Shaping a nanobody against glutathione S-transferase

The binder covers a surface of helices and loops on an insect glutathione S-transferase, where aromatic and other nonpolar side chains lie among polar groups. All structures and outcomes here are computed predictions, plausible but untested by experiment.

Target sequence: MTIDLYYLSLSPPSRAVILLTKALGIHLNLKVIDVSKGEQYKSKFIKMNPQHTVPTIDDNGFILTESRAIMGYLVDKYAKNDSLYPKDPKQRGIVDERLYFDLTRLYYNIFNAYIFIAFGMSNTVDDDKVKEVARAFEILNRYLEISEFVAGENLTIADFSIVISVGFAEIFGFDITAYDNVVDWYNRCKEALEKYGYEEINAPAELLGEWFRANSQ

Starting nanobody: QVQLVETGGGLVQAGGSLRLSCAASGNVSNFFMSGWFRQAPGKQRELVAAISYSGSTNYADSVKGRFTISRDNTKGSVYLQMNSLKPEDTAVYYCAADRGLFNEIPEEYWGRGTQVTVSS

This is the structural model for those sequences.
């Protein structure tokens, strides 16, 4: 089975989807949309996705956007069982809650604190923005105080999304070592995901860290 | 609150030229992408031209070779030089800019538009 993925390798949400497809045995037809060059504004792509964002999938005519919705769809349709996205309403509710936490608190604040410096559009880290990153990590650390993975005792799509976000912060030099439960979980996730190419999938994004260090004052 | 303001629209004869300008108000001037869209009566809004923070450009097929997008890197102002204008170019032209990059939460801004009318 082959699914078209419109993506950019620097994009954390795109990388989370790719990582999940490796775990599910889904073959991707990769279609680069370089949002830094405006390729997302081409009429064919806007017609497909009015938000003109990556990642976007085309599953044989079914178009879906939003990485965290895409991951849920892929598990529900293609996984052998529901372990990565449990159908039990309480378990699924927690997974969904963690995905929204990642989108709005963790990933967003990391992006907001660092990305403009990485692209040479600013050279000074805003301490208030870093405090929001730290606040998100404090919350994540508390979630992991009582569970092995972010949404419970087993790996789920929430871990696929959040592990990429944690790595995103680490790329920019955010110090995660103050958050013991996050560090323990991060190592567990990377070990569990190594066979799906976690390191290979995330290697291109190290350029963002290199650019950040070069541009930071 | 970012406000994008277009100037330079107007009435011009076929074959003529116009230059559109777009400026951002407020303290925000850093956009990953900026561009021009247009909407003719009864038609959907379409991309005309886009320019990235690094100067990479993208044009609609219908305007290639006639229109040139450019940016003042100091102010972040965006310009559209429109040459060899045709009656089919008649539309309201909108400036747009984006700070979202690969962030799935859009951070997109739009101007109110400026009318361009090309008489035959």
């Amino acid at each position: 089975m082959t699914i078209d993925l419109y993506y950019l390798s620097l994009s954390p949400p795109s990388r989370a989807v790719i990582l999940l497809t490796k775990a599910l045995g889904i073959h991707l037809n990769l279609k680069v949309i370089d949002v830094s060059k405006g390729e997302q504004y081409k009429s064919k792509f806007i017609k497909m996705n009015p938000q003109h964002t990556v990642p976007t999938i085309d599953d044989n005519g079914f178009i879906l956007t939003e990485s965290r919705a895409i991951m849920g769809y892929l598990v529900d349709k293609y996984a052998k069982n529901d372990s990565l996205y449990p159908k039990d309403p309480k378990q699924r509710g927690i997974v969904d809650e963690r995905l929204y936490f990642d989108l709005t608190r963790l990933y967003y604040n990391i992006f907001n604190a660092y990305i403009f410096i990485a692209f040479g559009m600013s050279n000074t880290v805003d301490d208030d923005k870093v405090k929001e990153v730290a606040r998100a990590f404090e919350i994540l650390n508390r979630y992991l105080e009582i569970s092995e993975f972010v949404a419970g005792e087993n790996l789920t799509i929430a871990d696929f999304s959040i592990v990429i976000s944690v790595g995103f912060a680490e790329i920019f030099g955010f110090d995660i070592t103050a958050y013991d439960n996050v560090v323990d979980w991060y190592n567990r996730c990377k070990e569990a995901l190594e066979k799906y190419g976690y390191e290979e999938i995330n290697a291109p994004a190290e350029l963002l860290g290199e650019w950040f260090r070069a541009n930071s004052q | 609150q970012v406000q994008l303001v277009e100037t330079g629209g107007g009435l011009v004869q076929a074959g003529g030229s116009l230059r559109l300008s777009c400026a951002a108000s407020g303290n925000v001037s850093n956009f990953f992408m900026s561009g021009w869209f247009r909407q003719a009566p009864g038609k959907q809004r379409e991309l005309v031209a886009a320019i990235s923070y690094s100067g990479s450009t993208n044009y609609a097929d219908s305007v290639k070779g006639r229109f040139t997008i450019s940016r003042d890197n100091t102010k972040g102002s965006v310009y559209l030089q429109m040459n060899s204008l045709k009656p089919e170019d008649t539309a309201v032209y909108y400036c747009a800019a984006d700070r979202g990059l690969f962030n799935e939460i859009p951070e997109e801004y739009w101007g109110r538009g400026t009318q361009v009318t090309v008489s035959s």

Numbering runs sequentially along each chain and follows no antibody scheme. Edited residues are always the binder's, and CDR1, CDR2 and CDR3 are its binding loops. Each trial starts from the best design so far, the parent sequence.

The first trial makes Phe31 to Leu, Ser52 to Val, Tyr53 to His and Leu101 to Gly. Tyr53 in CDR2 and Leu101 in CDR3 both lean on target Phe119, while the others only graze the surface. Does the variant retain, exceed or fall short of the parent sequence's binding?

Prediction: It falls far short, with no reliable placement on the target. Stripping nonpolar cover from target Phe119 may contribute.

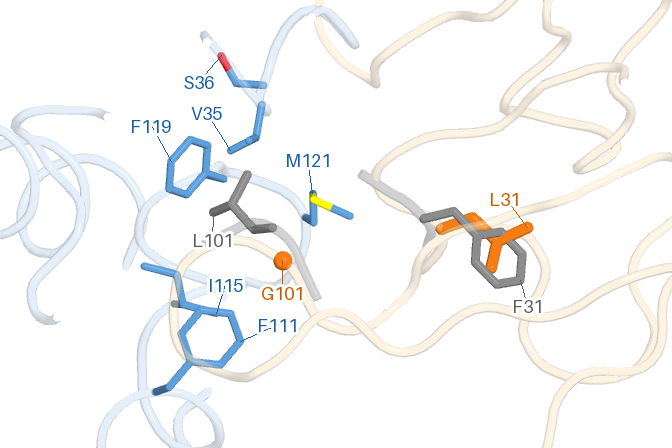
Leu101 to Gly and Phe31 to Leu are overlaid on the parent pose near target Val35, Phe119 and Met121, with old side chains gray, new ones orange and target residues blue. Dashes in these pictures mark polar contacts in a single prediction; the text goes by what most predictions agree on, which may be fewer bonds.

Next come Asn30 to Asp, Phe32 to Ile, Asn58 to Tyr and Arg99 to Gly. Phe32 in CDR1 nestles among target Ile115, Phe116, Phe119 and Met121, and Arg99 in CDR3 also meets Phe116. Is binding better, worse or the same?

Prediction: Far worse. The model cannot settle on a pose, perhaps because the smaller side chains leave that hydrophobic patch uncovered.

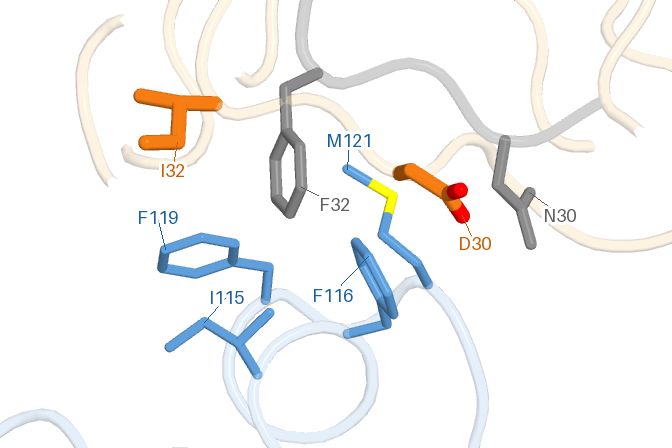
Phe32 to Ile and Asn30 to Asp appear beside target Ile115, Phe116, Phe119 and Met121.

Take Arg99 to Ser with Glu104 to Met. Glu104, in CDR3, hydrogen-bonds to target Ser67 and forms a salt bridge with target Arg68, although target Glu66 lies close. What would you anticipate?

Prediction: A steep decline, with no dependable pose. Methionine removes the like-charge pairing, but probably sacrifices more in polar bonds.

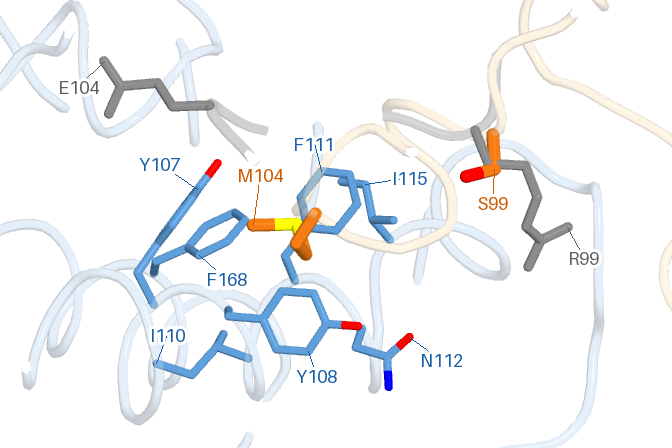
Glu104 to Met and Arg99 to Ser are overlaid on the parent pose, with target Tyr107, Tyr108 and Phe111.

Phe32 to Ala and Arg99 to Gln both alter neighbours of target Phe116. Suppose someone claims this variant binds better. Do you agree?

Prediction: Disagree; it binds far worse and has no clear pose. Alanine presumably cannot fill the ring's space, though either edit could be responsible.

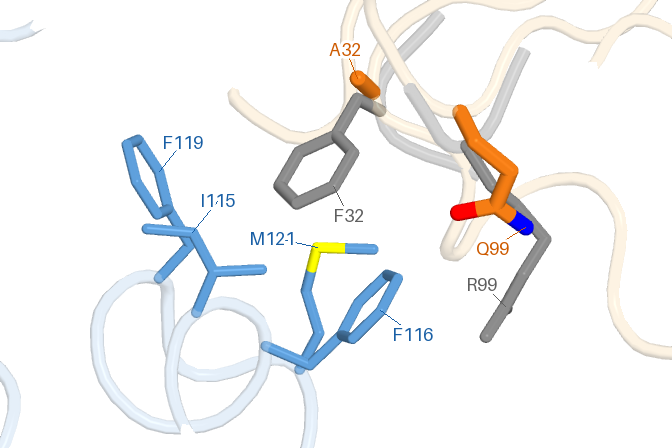
Phe32 to Ala and Arg99 to Gln are overlaid on the parent pose near target Phe116 and Phe119.

Consider Ser56 to Ala, Asp98 to Tyr, Arg99 to Thr and Gly100 to Pro. The old residues touch target Lys37, Tyr41, Phe116 and Phe111 respectively, Asp98 and Gly100 only lightly. Is this a stronger binder?

Prediction: No, much weaker, and its placement is uncertain. Consecutive edits that include a rigid proline may distort CDR3.

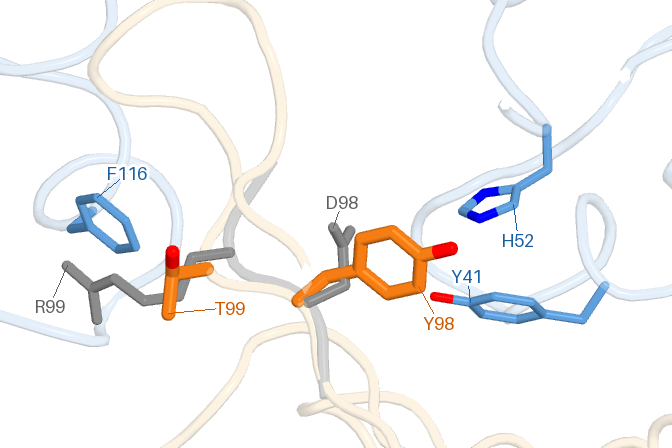
Asp98 to Tyr and Arg99 to Thr are overlaid on the parent pose near target Tyr41, His52 and Phe116.

Now try Asn30 to Arg and Ser54 to Asn. Asn30 in CDR1 brushes target Phe116 and Met121, and Ser54 in CDR2 has no steady partner. Does this strengthen or weaken binding?

Prediction: It strengthens binding, and both edits carry forward. Arg30 lies against target Met121, and Asn54 grazes target Ser36. Arginine's longer reach may help, although contacts also rearrange elsewhere.

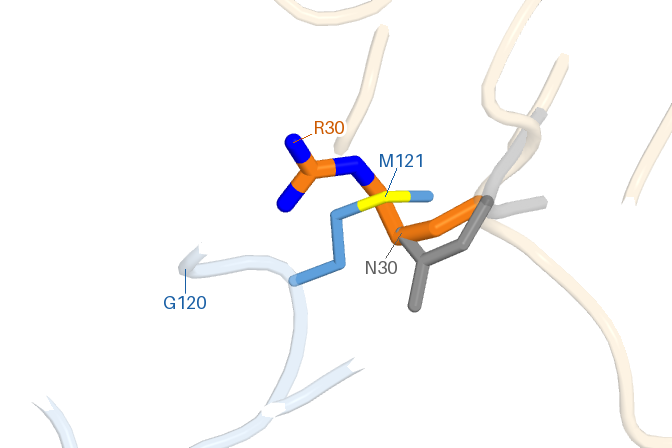
Asn30 to Arg appears beside target Gly120 and Met121.

This trial joins Met33 to Thr in CDR1 with Leu101 to Phe, Phe102 to Ala and Asn103 to Ser in CDR3. In the current model, Met33 and Phe102 touch target Tyr41, Leu101 meets target Phe119, and Asn103 hydrogen-bonds to target Ser11. Does binding match, exceed or trail that of the parent sequence?

Prediction: It exceeds it, and all four edits are kept. Thr33 hydrogen-bonds to target Gln40, while Phe101 spreads across target Leu8, Leu10, Val35, Phe111 and Phe119. Ala102 retains a backbone bond to target Val54, and Ser103 still bonds to target Ser11. Fuller hydrophobic packing and added polar bonds plausibly share the credit.

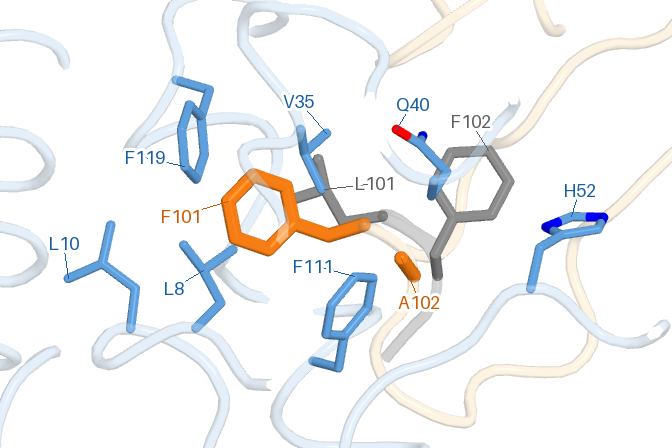
Phe102 to Ala and Leu101 to Phe appear among target Leu8, Val35, Gln40 and Phe119.

Try Arg30 to Tyr, Ser56 to Ala, Arg99 to Gly and Phe101 to Ile. Arg30 bonds to the backbone of target Gly120, Arg99 rests on target Phe116, and Phe101 occupies the hydrophobic pocket just described. Better, worse or the same?

Prediction: Far worse, with no trustworthy pose. Losing both arginines and the ring probably loosens several footholds at once.

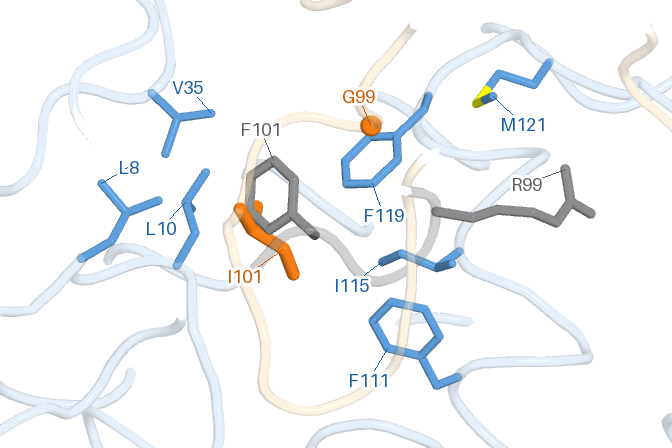
Phe101 to Ile and Arg99 to Gly appear with target Leu8, Val35, Phe111 and Phe119.

Pair Ser52 to Ala with Ile105 to Tyr. Ser52 in CDR2 hydrogen-bonds to the backbone of target Val35, Ser36 and Gly38, and Ile105 in CDR3 sits against target Tyr107, Tyr108 and Phe111. What outcome would you expect?

Prediction: A decline. Tyr105 gains a hydrogen bond to target Asn112, but Ala52 merely rests on target Ser36 and Lys37. The missing serine hydroxyl is a likely cost.

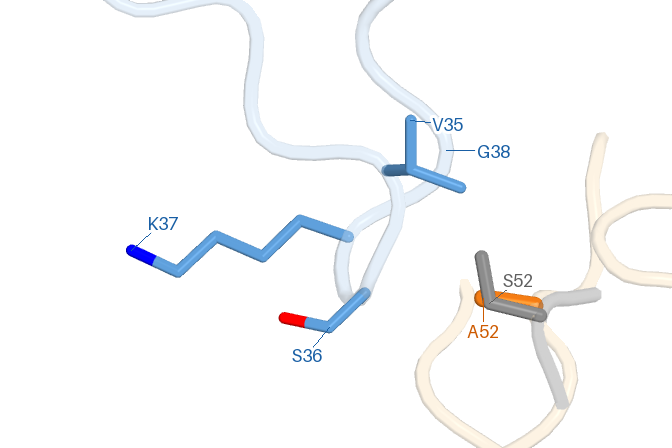
Ser52 to Ala appears beside target Val35, Ser36, Lys37 and Gly38.

Here are Phe32 to Leu, Ala102 to Asn, Ser103 to Tyr and Glu104 to Leu. Phe32 covers the hydrophobic patch, and the others bond to target Val54, Ser11 and Ser67 respectively. Would you agree with a claim that binding improves?

Prediction: Disagree; it is much worse, and no convincing pose emerges. Leucine cannot replace the salt bridge to target Arg68, and its enlarged neighbours may crowd the loop.

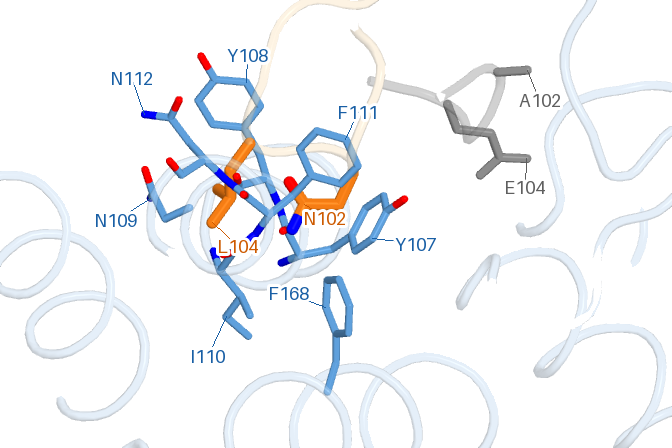
Glu104 to Leu and Ala102 to Asn are overlaid on the parent pose, with target Tyr107, Tyr108 and Phe111.

Take Tyr53 to Val and Ser103 to Tyr. Tyr53 spans target Val35, Ser36 and Phe119, while Ser103 bonds to target Ser11. Is the variant stronger?

Prediction: No, far weaker. Tyr103 reaches target Leu8, Leu10, Pro12 and Phe111, but Val53 meets only target Met121, and binder Ser52 loses bonds to the target backbone. The new bulk may displace existing contacts.

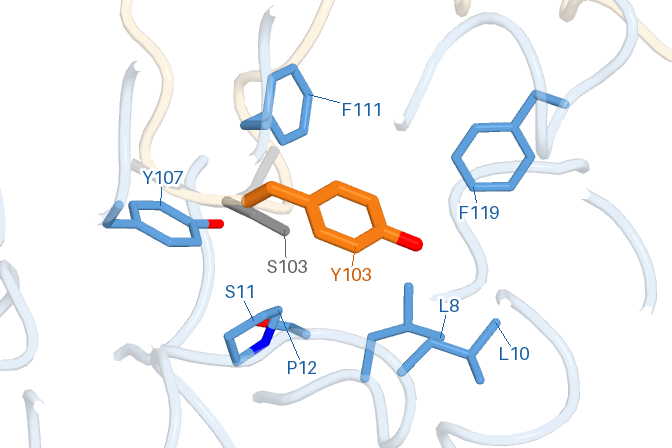
Ser103 to Tyr appears among target Leu10, Ser11, Pro12 and Phe111.

Consider Phe32 to Tyr, Ser56 to Thr, Gly100 to Ala and Ile105 to Leu. Phe32 and Ile105 lie on the target's aromatic side chains, and the others hardly touch it. Do these conservative edits strengthen or weaken binding?

Prediction: They weaken it greatly. Tyr32 trades target Ile115 and Phe116 for Val35 and Ser36, while the other edited positions keep their partners. The added hydroxyl may suit the nonpolar patch poorly.

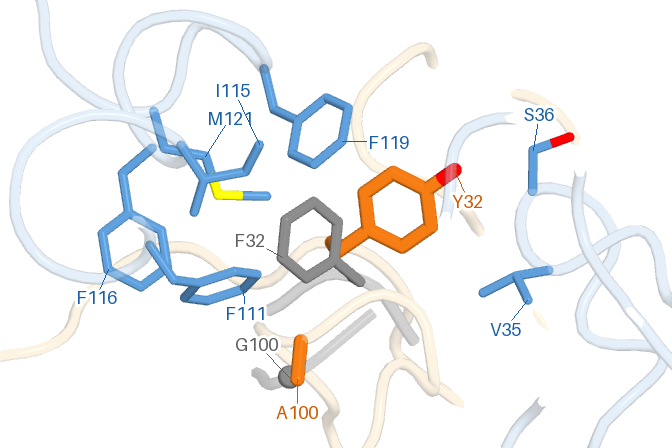
Phe32 to Tyr and Gly100 to Ala appear with target Val35, Phe111, Phe116 and Phe119.

Next are Ser56 to Asn, Asp98 to Gly, Phe101 to Tyr and Pro106 to Thr. Asp98 bonds to target Gln40 and Tyr41, Phe101 fills its pocket, and Pro106 touches target Tyr108. Does the variant retain, exceed or fall short of the parent sequence's binding?

Prediction: It falls far short, without a credible pose. A buried hydroxyl and a floppier CDR3 are possible causes.

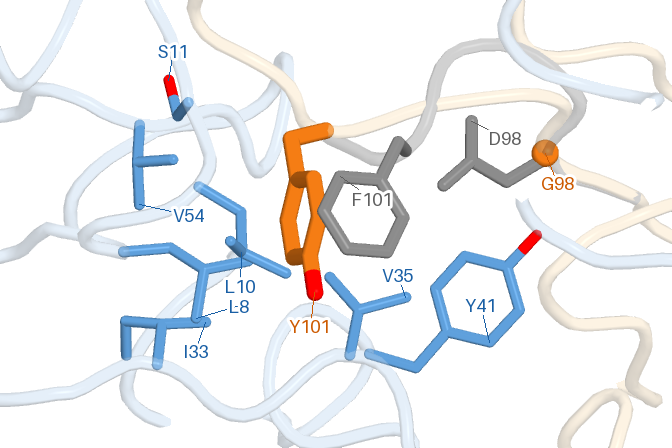
Phe101 to Tyr and Asp98 to Gly are overlaid on the parent pose near target Leu8, Val35 and Tyr41.

Combine Phe32 to Tyr, Ala97 to Val, Arg99 to Val and Ala102 to Ile. Phe32 and Arg99 share target Phe116, while the alanine backbones bond to target Tyr41 and Val54. Is binding better, worse or unchanged?

Prediction: Far worse, and the binder shifts. Val97 loses steady contact, and Ile102 leaves target Val54 for Ser11, Phe119 and Leu208. Branched side chains may not fit the earlier loop shape.

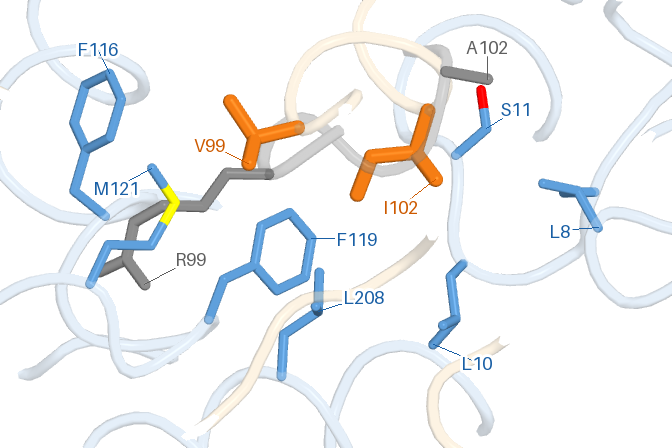
Ala102 to Ile and Arg99 to Val appear near target Ser11, Phe116 and Leu208, with the old binder overlaid on the new pose.

Try Phe31 to Val, Ser56 to Gly, Ile105 to Tyr and Glu108 to Asp. The first two skim the surface, Ile105 meets target Tyr107, Tyr108 and Phe111, and Glu108 bonds to target His52. What would you anticipate?

Prediction: An improvement, and this becomes the parent sequence. Tyr105 keeps those aromatic neighbours and hydrogen-bonds to the backbone of target Leu103 and Tyr108, while Asp108 still holds target His52. The tyrosine plausibly helps, but it also appeared in a weaker variant alongside Ser52 to Ala, so context seems to matter.

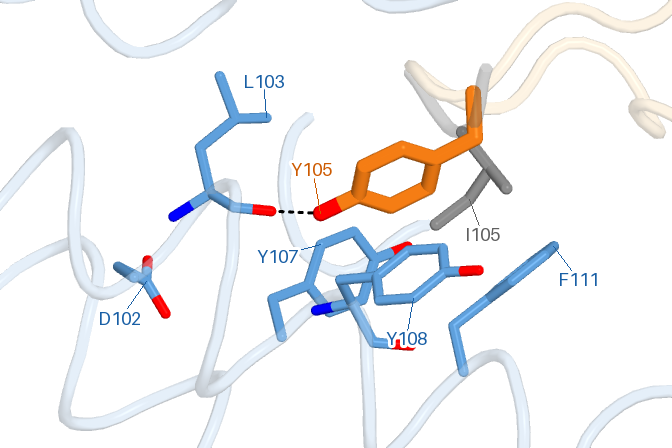
Ile105 to Tyr appears among target Leu103, Tyr107, Tyr108 and Phe111.

Now take Ser34 to Lys and Ser52 to Gln. Ser34 in CDR1 grazes target Tyr41, and Ser52 bonds to the backbone of target Val35 and Gly38. The claim is that this binds better. Agree or disagree?

Prediction: Disagree; it binds far worse. Lys34 finds no steady partner, and Gln52 touches target Ser36 without the backbone bonds. Glutamine is probably too long to stand in for serine.

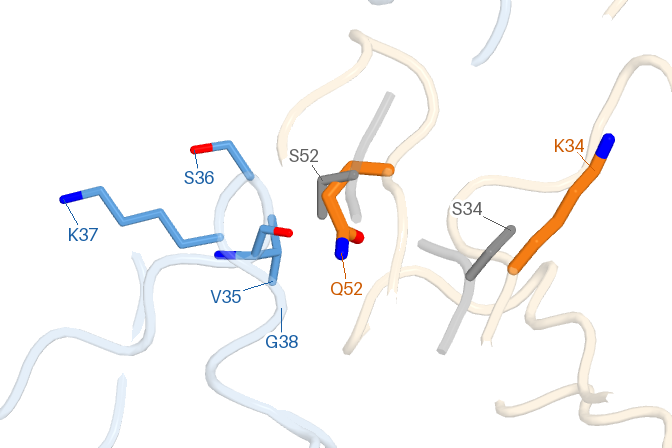
Ser52 to Gln and Ser34 to Lys appear with target Val35, Ser36, Lys37 and Gly38.

Consider Phe32 to Leu, Asn54 to Tyr, Glu104 to Thr and Tyr105 to Val. Their present partners include target Phe116, Ser36, Arg68 and Tyr108 respectively. Is this a stronger binder?

Prediction: No, much weaker, with its position unresolved. Giving up aromatic packing and the salt bridge together is the likely reason.

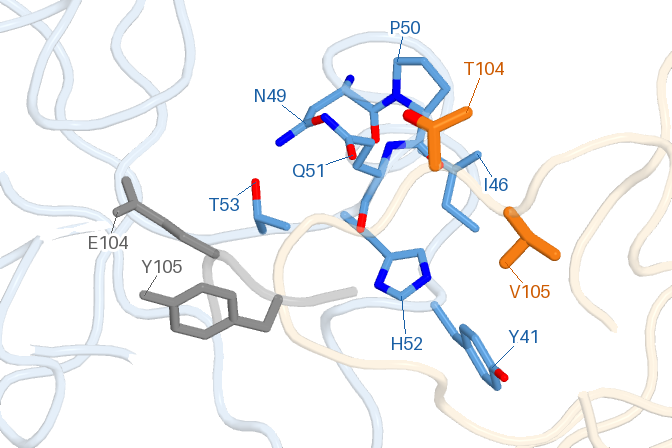
Glu104 to Thr and Tyr105 to Val are overlaid on the parent pose, with target Tyr41, Gln51 and His52.

Take Thr33 to Leu, Ala50 to Ile, Phe101 to Thr and Tyr105 to Val. Thr33 bonds to target Gln40, Ala50 brushes target Gly38 and Tyr41, and the rings lie against target Phe119 and Tyr108 respectively. Does binding strengthen or weaken?

Prediction: It weakens sharply. Leu33 and Val105 lack their predecessors' hydrogen bonds, and Thr101 scarcely reaches the pocket. These losses probably outweigh Ile50's closer contact with target Gly38.

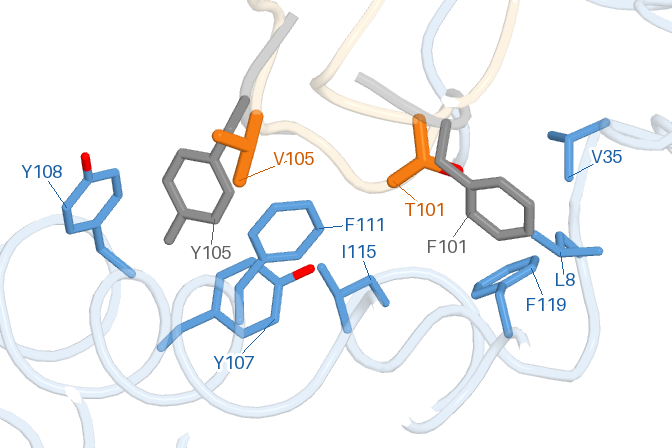
Tyr105 to Val and Phe101 to Thr appear with target Val35, Tyr108, Phe111 and Phe119.

The best design, predicted to bind far better than the start, carries Arg30, Val31, Thr33, Asn54, Gly56, Phe101, Ala102, Ser103, Tyr105 and Asp108.

Its sequence: QVQLVETGGGLVQAGGSLRLSCAASGNVSRVFTSGWFRQAPGKQRELVAAISYNGGTNYADSVKGRFTISRDNTKGSVYLQMNSLKPEDTAVYYCAADRGFASEYPEDYWGRGTQVTVSS

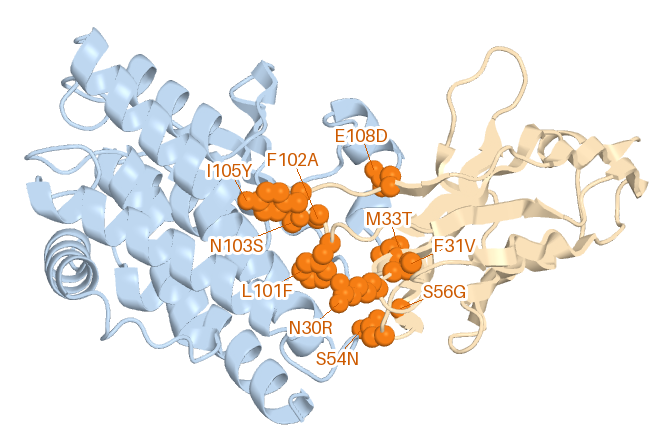
The whole final complex shows the target in pale blue and the binder in pale orange, with side chains that differ from the start as orange spheres.

What does this target want? The predictions favor aromatic rings on its nonpolar surfaces: binder Phe32 against target Phe116, Phe119 and Met121, binder Phe101 against target Leu8, Val35 and Phe119, and binder Tyr105 among target Leu103, Tyr107, Tyr108 and Phe111. Binder Tyr53 adds cover on target Phe119, and the binder's framework residues Phe37 and Leu47 rest on target Tyr41.

They also favor well-placed polar groups: binder Ser52 for the target backbone at Val35 and Gly38, binder Thr33 and Asp98 for target Gln40, binder Glu104 for target Ser67 and Arg68, and an acidic residue at binder position 108 for target His52.

They discourage adding bulk at binder Ala102 and Ser103, shrinking the rings, or replacing binder Phe32, Ser52, Arg99 or Glu104. Every variant lacking one of those four fares worse, but the edits always come in groups, so each residue's own contribution remains an inference.